Side-chain swaps in a nanobody against a bacterial pyrophosphokinase

The target is 2-amino-4-hydroxy-6-hydroxymethyldihydropteridine pyrophosphokinase, an enzyme of folate synthesis, from Spirochaetota.

Target sequence: MENIAYFSLGSNIEPSLQYLKDGLHELSKKFTCQSISSVYKTQPVGDTDQPFFLNICAKYTTSMNDPFEVLAIINEIETKLGRIRNPLRTKGPRVIDIDILLFNTMDIKTDRLIIPHSSMFERNFVLIPLLDILDEEKKNDYKILECIARNPQLIVEKLEKIRFDR

Starting nanobody: QVQLQESGGGLVQAGGSLRLSCAAAGRTSSISFIGWFRQAPGKEREFVGTMSLSDGKIYYADSVKGRFIISRDNAKNTVYLQMNSLKPEDTAVYYCAALDIDLTRVIIYFYWGQGTQVTVSS

Predicted complex (target, then binder):
């Protein structure tokens, strides 16, 4: 049985583009890539001392039926690629952040995993790349454009000259 | 560039009504949404309501649903916020905002007006 998972990837640590490429490469070892959004340069929320983020969304398929197993793989990838947390800041610079946004049509609400992702509908740096890869039915069902219009963000810039391989 | 100018703010008694206007000028043809935010003293700016310019659908915050009505005058390039049954907690600076969202653009951007004060006395 083939399952559809949507991921958000973000990095604001140089070389941030390479970290996104590495993240997609690691995901592709475990799952089958279907589409990748454009790369977006986004202004950080919270700690304004942080560099700009690069953000993408990606659609994958997997025979894995348990989204908690998918979460475990994501945590392993983040650790492998060197997730670093500054002890003096709770929202300091990150190497890479990978989130599960959607897994088929599942609705999961636990302490460790919430699908649809609990914060995605408030994050234009997730929603705007997601528009690149989400079909029109899902855009309407989740009211993605309305969510974008509700949540102002200072800067979300599409980087036209940068593309990742499928 | 898009320029937004709000008008119609003022002092009103609780239970009263007030109509805000937002006149848009400049490169308005690319705007996807136009609507309203507000900011009370000591609070973060919050969403009030918005209109999609492509299909005319209107979305409201739960706190104002049924009391506030967004409308548009296409001939005057003006969006209105009719505020009814006003409460003291509606006291805020009201901002007109426009969103140009098109995935082919280099920058996705909110445009903001200067704001107009609404004060609801108890």
């Amino acid at each position: 049985m083939e399952n559809i998972a949507y991921f958000s990837l973000g990095s604001n640590i140089e070389p941030s583009l390479q970290y996104l490429k590495d993240g997609l490469h690691e995901l592709s070892k475990k799952f089958t890539c279907q589409s990748i959004s454009s790369v977006y340069k986004t202004q950080p929320v919270g700690d304004t001392d942080q560099p700009f983020f690069l953000n993408i969304c990606a659609k994958y398929t997997t025979s894995m039926n348990d989204p908690f197993e998918v979460l475990a793989i994501i945590n392993e990838i983040e650790t492998k690629l060197g997730r670093i947390r500054n002890p003096l800041r709770t929202k300091g610079p990150r190497v890479i952040d990978i989130d599960i946004l959607l897994f088929n049509t599942m609705d999961i609400k636990t302490d460790r995993l919430i699908i649809p992702h609990s914060s995605m509908f408030e994050r234009n740096f997730v929603l705007i790349p997601l528009l690149d890869i989400l079909d029109e039915e899902k855009k309407n069902d989740y009211k993605i454009l309305e969510c974008i219009a509700r949540n102002p963000q200072l800067i979300v810039e599409k980087l036209e000259k940068i593309r990742f391989d499928r | 560039q898009v320029q937004l100018q709000e008008s119609g703010g003022g002092l009103v008694q609780a239970g009263g009504s007030l109509r805000l206007s937002c006149a848009a000028a400049g490169r308005t043809s690319s705007i996807s949404f136009i609507g309203w935010f507000r900011q009370a003293p000591g609070k973060e700016r919050e969403f009030v309501g918005t209109m999609s310019l492509s299909d005319g659908k209107i979305y409201y915050a739960d706190s104002v649903k049924g009391r506030f009505i967004i409308s548009r005058d296409n001939a005057k390039n003006t969006v209105y916020l009719q505020m009814n049954s006003l409460k003291p907690e509606d006291t805020a600076v009201y901002y007109c905002a426009a969103l140009d969202i098109d995935l082919t653009r280099v920058i996705i951007y909110f445009y903001w007006g200067q704001g107009t004060q609404v004060t609801v006395s108890s």

The site combines hydrophobic helix residues (I128, L131, L145, I148, A149) with charged neighbours (E146, R150) and loop residues (P152, V156, K158). Numbering runs sequentially along each chain and follows no antibody scheme. Every swap is in the binder, and every residue numbered above 122 belongs to the target.

All structures and outcomes here are computational predictions, and none comes from an assay. Each variant is built on, and compared with, the best design so far, called the reference.

1. The first variant combines F33Y, Y59N, R105Y and I108F. In CDR1, F33 rests on L145 and A149, and in CDR2, Y59 lies against E146. In CDR3, R105 grazes K158 and E160, while I108 contacts I128 and forms a backbone hydrogen bond with V156. These swaps are predicted to leave the nanobody a far weaker binder, so the reference stays. No reliable pose emerges to show which swap is responsible.

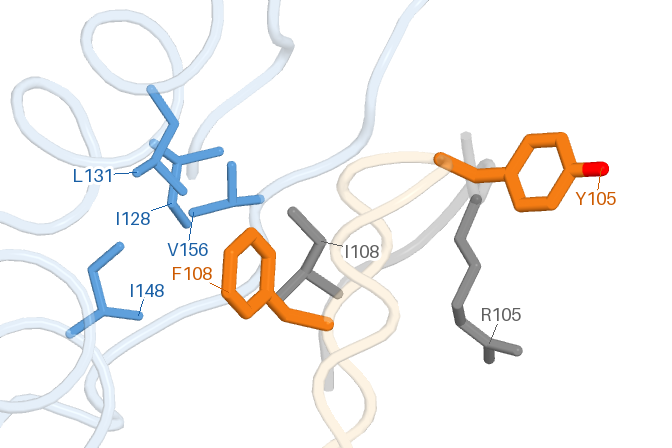
I108F and R105Y are shown with target I128, L131, I148 and V156, with old side chains gray, new ones orange and target residues blue. Each close-up shows one of several predicted models, with close polar atoms joined by dashes; the text goes by what most predictions agree on, which may be fewer bonds.

2. S52N changes a CDR2 serine that has no steady contact with the target. With it included, the binder is expected to track the reference closely, and the swap is not kept. The asparagine makes no lasting contact either, which probably explains the tolerance.

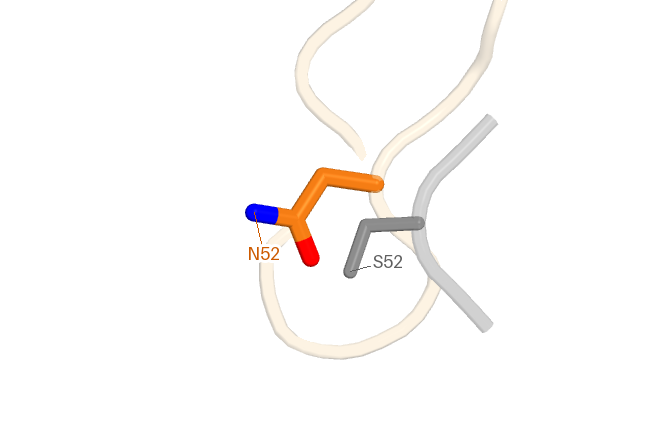
S52N is shown, with no target residue close enough to draw.

3. S32A, S52N and K57S alter CDR1 and CDR2 residues that all lack steady contacts. The combination is expected to improve binding and becomes the reference. The pose shifts, but the new residues also lack steady contacts, so direct interactions do not explain the gain. Since S52N alone is neutral, at least one of the other swaps is probably needed.

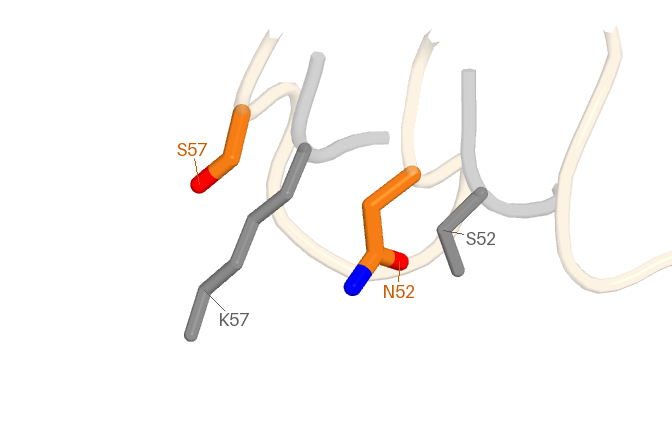
K57S and S52N are shown, with no target residue close enough to draw.

4. F33L, Y59L and I108T come next. In the shifted pose, F33 covers L145, E146 and A149, Y59 meets E146, and I108 sits against I128 and I148. The variant's predicted engagement with the target fades sharply, and it is set aside. Its pose is uncertain. Threonine may place a hydroxyl unfavorably among hydrophobic side chains, but that cannot be separated from the effects of the leucines.

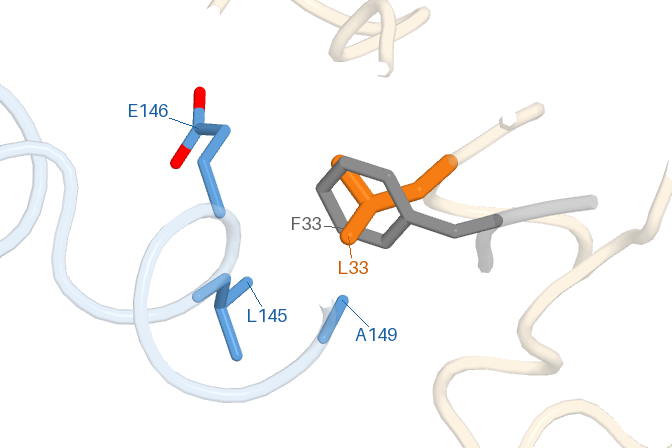
F33L is shown with target L145, E146 and A149.

5. F33Y, Y59F and F110G change three aromatic residues. F33 and Y59 have the contacts just described, and F110 in CDR3 lies across I148, A149 and P152. In the model, the swaps appear to impair binding severely, and they are dropped. No dependable pose is found. Glycine removes the whole side chain from a hydrophobic contact, a plausible cause, although the other swaps may contribute.

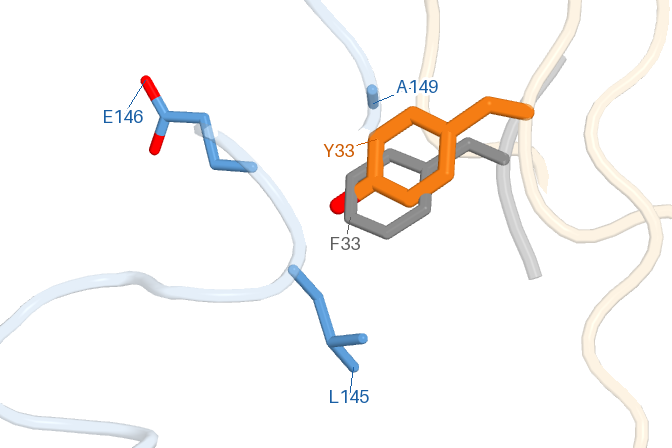
F33Y is shown with target L145, E146 and A149.

6. I58T, V106G and I108V each shrink a side chain. I58 has no steady contact, V106 brushes target Y40, I128, L131, D132 and K158, and I108 touches I128 and I148. Together, the changes leave predicted affinity about the same and are not kept. T58 still lacks a steady partner, G106 grazes K158 and E160, and V108 retains I128. Valine may be tolerated because, like isoleucine, it is hydrophobic and beta-branched.

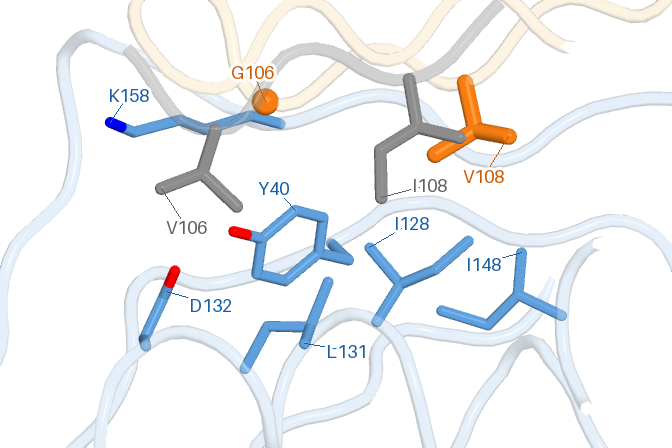
V106G and I108V are shown with target Y40, I128, L131, D132, I148 and K158.

7. T104P replaces a CDR3 threonine with no steady target contact. Swapping in proline is predicted to make the nanobody a stronger binder, and this variant becomes the reference. P104 gains no steady contact itself, but neighbouring L103 now reaches L145. Proline restricts the backbone, so it may favor a loop shape that presents the leucine to the target.

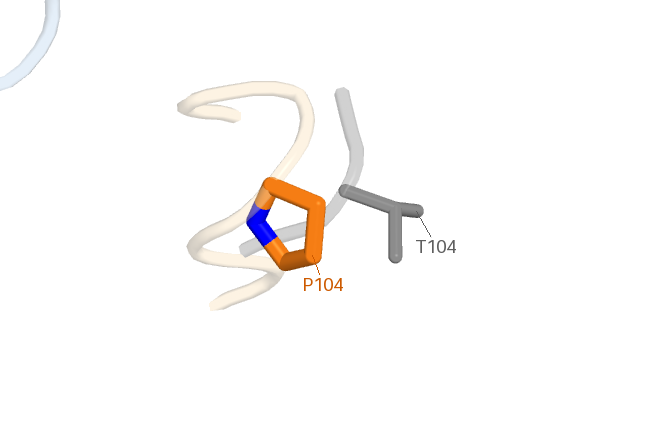
T104P is shown, with no target residue close enough to draw.

8. D55R reverses the charge of a CDR2 residue that has no regular partner on the target. With this swap, the binder is predicted to perform much like the reference, which stays in place. The arginine also forms no steady contact, suggesting that charge here matters little in this pose.

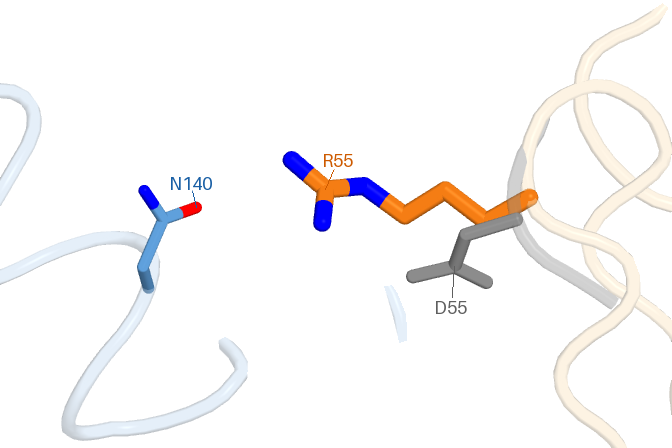
D55R is shown with target N140.

9. F33I, L99P and F110W surround target A149. Besides that residue, F33 touches L145 and E146, L99 touches I148, and F110 touches I148 and P152. The set is expected to weaken binding greatly and is discarded. The binder cannot be placed with confidence. Proline may distort the base of CDR3, or tryptophan may crowd the surface, but neither effect is isolated.

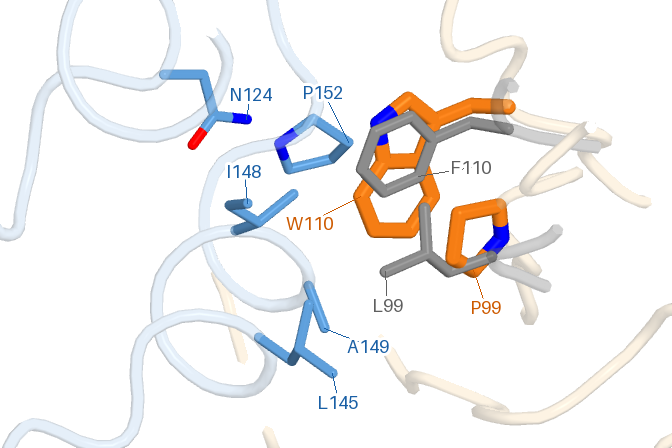
F110W and L99P, laid onto the reference pose, are shown with target N124, L145, I148, A149 and P152.

10. F110P alone replaces the ring that covers I148, A149 and P152. The variant's modelled engagement falls steeply, and the reference stands. P110 has no steady contact, and the pose shifts. Binder F37 leaves R150, L103 leaves L145, and R105 loses a backbone hydrogen bond to K158. Y109 now touches A149 and hydrogen-bonds to its backbone, while D55 approaches the like-charged E146. The loss probably reflects the missing ring, proline's backbone constraint, or both.

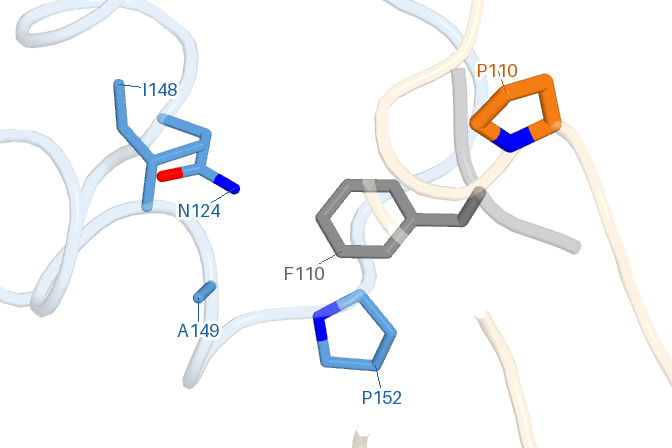
F110P is shown with target N124, I148, A149 and P152.

11. F33V, D55R, V106G and Y109K span all three CDRs. F33 contacts L145, E146 and A149, V106 now contacts I128, L131 and D132, and D55 and Y109 have no steady partners. The swaps appear to improve computed binding, giving a new reference. In a shifted pose, V33 keeps L145 and A149, R55 meets N140, G106 grazes K158 and E160, and K109 has no steady contact. S57 replaces Y59 in hydrogen-bonding to E146, L103 moves from L145 to I128 and L131, and R105 loses its backbone bond to K158. Glycine may free that hydrophobic patch for L103, although no single swap can take the credit.

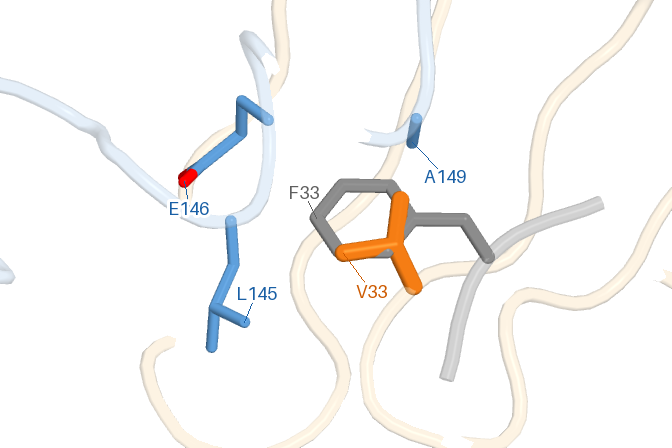
F33V is shown with target L145, E146 and A149.

12. Y59I, L99I, L103K and I108L all alter contact residues. Y59 touches K143, and L99 touches I148 and A149. L103 and I108 share target Y40 and I128, with I108 also reaching V156, and L103 reaching L131 and making a backbone hydrogen bond to K158. The changes greatly decrease predicted affinity and are not kept. I59 meets K143 and E146, I99 preserves its contacts, and L108 lies on I128 and I148, but K103 has no steady contact. New hydrogen bonds from binder T50 and R105 do not compensate. Lysine's charge, poorly suited to a hydrophobic patch, is the leading suspect.

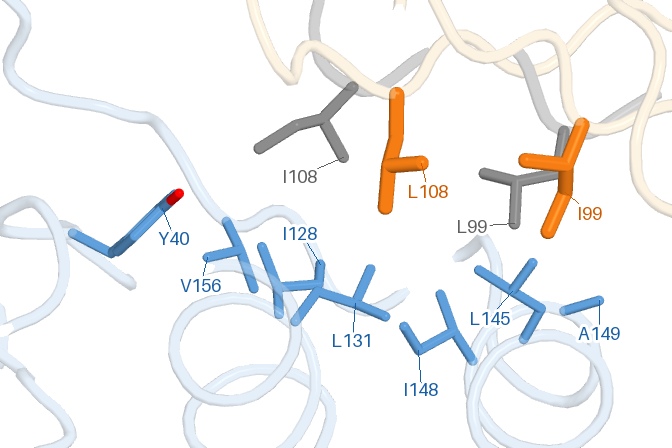
I108L and L99I are shown with target Y40, I128, L131, L145, I148, A149 and V156.

13. S57K, Y59Q and I108M are combined. S57 hydrogen-bonds to E146, Y59 rests on K143, and I108 contacts target Y40, I128 and V156. Swapping these in is predicted to give a much weaker binder, so the reference remains. K57 trades the hydrogen bond for contact with the like-charged K143, and Q59 touches K143 and E146. M108 keeps only I128, which L103 loses. Both the lost bond and the sparser packing may contribute.

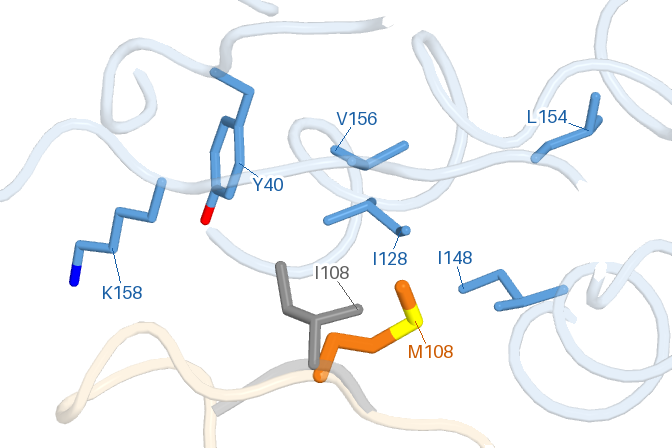
I108M is shown with target Y40, I128, I148, L154, V156 and K158.

14. T50D, S57K, I108R and F110H introduce ionizable side chains. T50 brushes E146 and A149, S57 bonds to E146, I108 covers target Y40, I128 and V156, and F110 covers I148, A149 and P152. With these included, the binder is expected to underperform the reference by a wide margin, and they are dropped. No credible pose emerges. Polar groups on hydrophobic patches and an acid near E146 are both plausible costs.

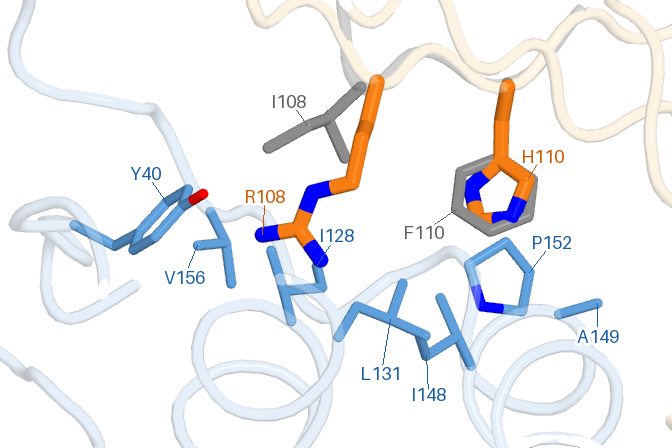
I108R and F110H, laid onto the reference pose, are shown with target Y40, I128, L131, I148, A149, P152 and V156.

15. L103V, P104R and G106P all lie in CDR3. L103 contacts target Y40, I128 and L131 and has a backbone bond to K158. P104 grazes K158, and G106 grazes K158 and E160. The swaps are expected to weaken binding substantially and are not kept. V103 retains the bond but loses the packing, and L99 loses A149. R104 skims E160, while P106 touches E160 and gains a backbone bond with K158. Valine may be too short for the patch, and moving the proline may also reshape the loop.

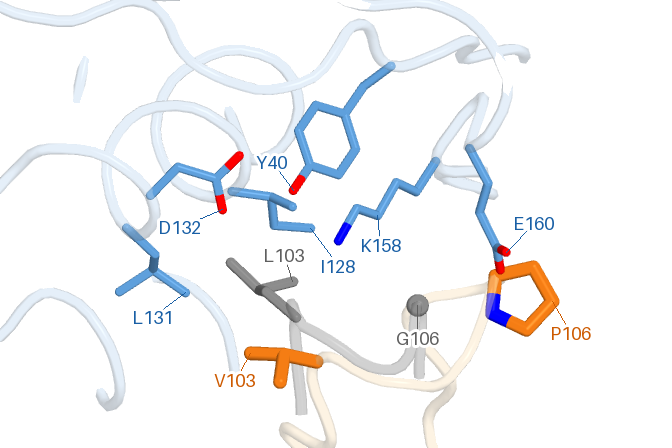
L103V and G106P are shown with target Y40, I128, L131, D132, K158 and E160.

The best design is variant 11, which carries S32A, F33V, S52N, D55R, K57S, T104P, V106G and Y109K. It is predicted to bind far better than the starting nanobody, and its interface is modelled with confidence.

Final sequence: QVQLQESGGGLVQAGGSLRLSCAAAGRTSSIAVIGWFRQAPGKEREFVGTMNLSRGSIYYADSVKGRFIISRDNAKNTVYLQMNSLKPEDTAVYYCAALDIDLPRGIIKFYWGQGTQVTVSS

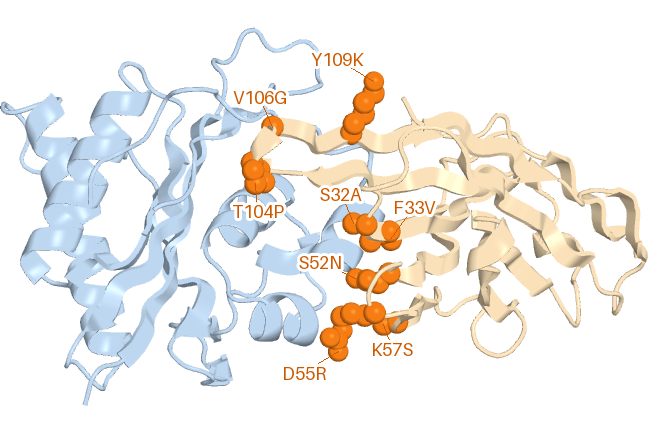
The final complex has the target in pale blue and the binder in pale orange, with side chains that differ from the start as orange spheres.

Against this target, the predictions favor an interface carried by hydrophobic CDR3 residues. Leucine at 103 and a beta-branched hydrophobic residue at 108 suit the patch around target Y40 and I128. L99 and F110 cover I148 and A149, while A32, V33 and I101 meet L145. Framework aromatics F37, F47 and W112 lie against R150 or P152, although no variant tests them.

Around this core, the predictions favor small polar residues at 52 and 57, which hydrogen-bond to E146, and proline at 104, which probably shapes the loop. They disfavor proline at 110. With less certainty, because the swaps come in groups, they also argue against other replacements of F110, replacing L99 or Y59, a shorter or charged residue at 103, and polar, longer or bulkier side chains at 108.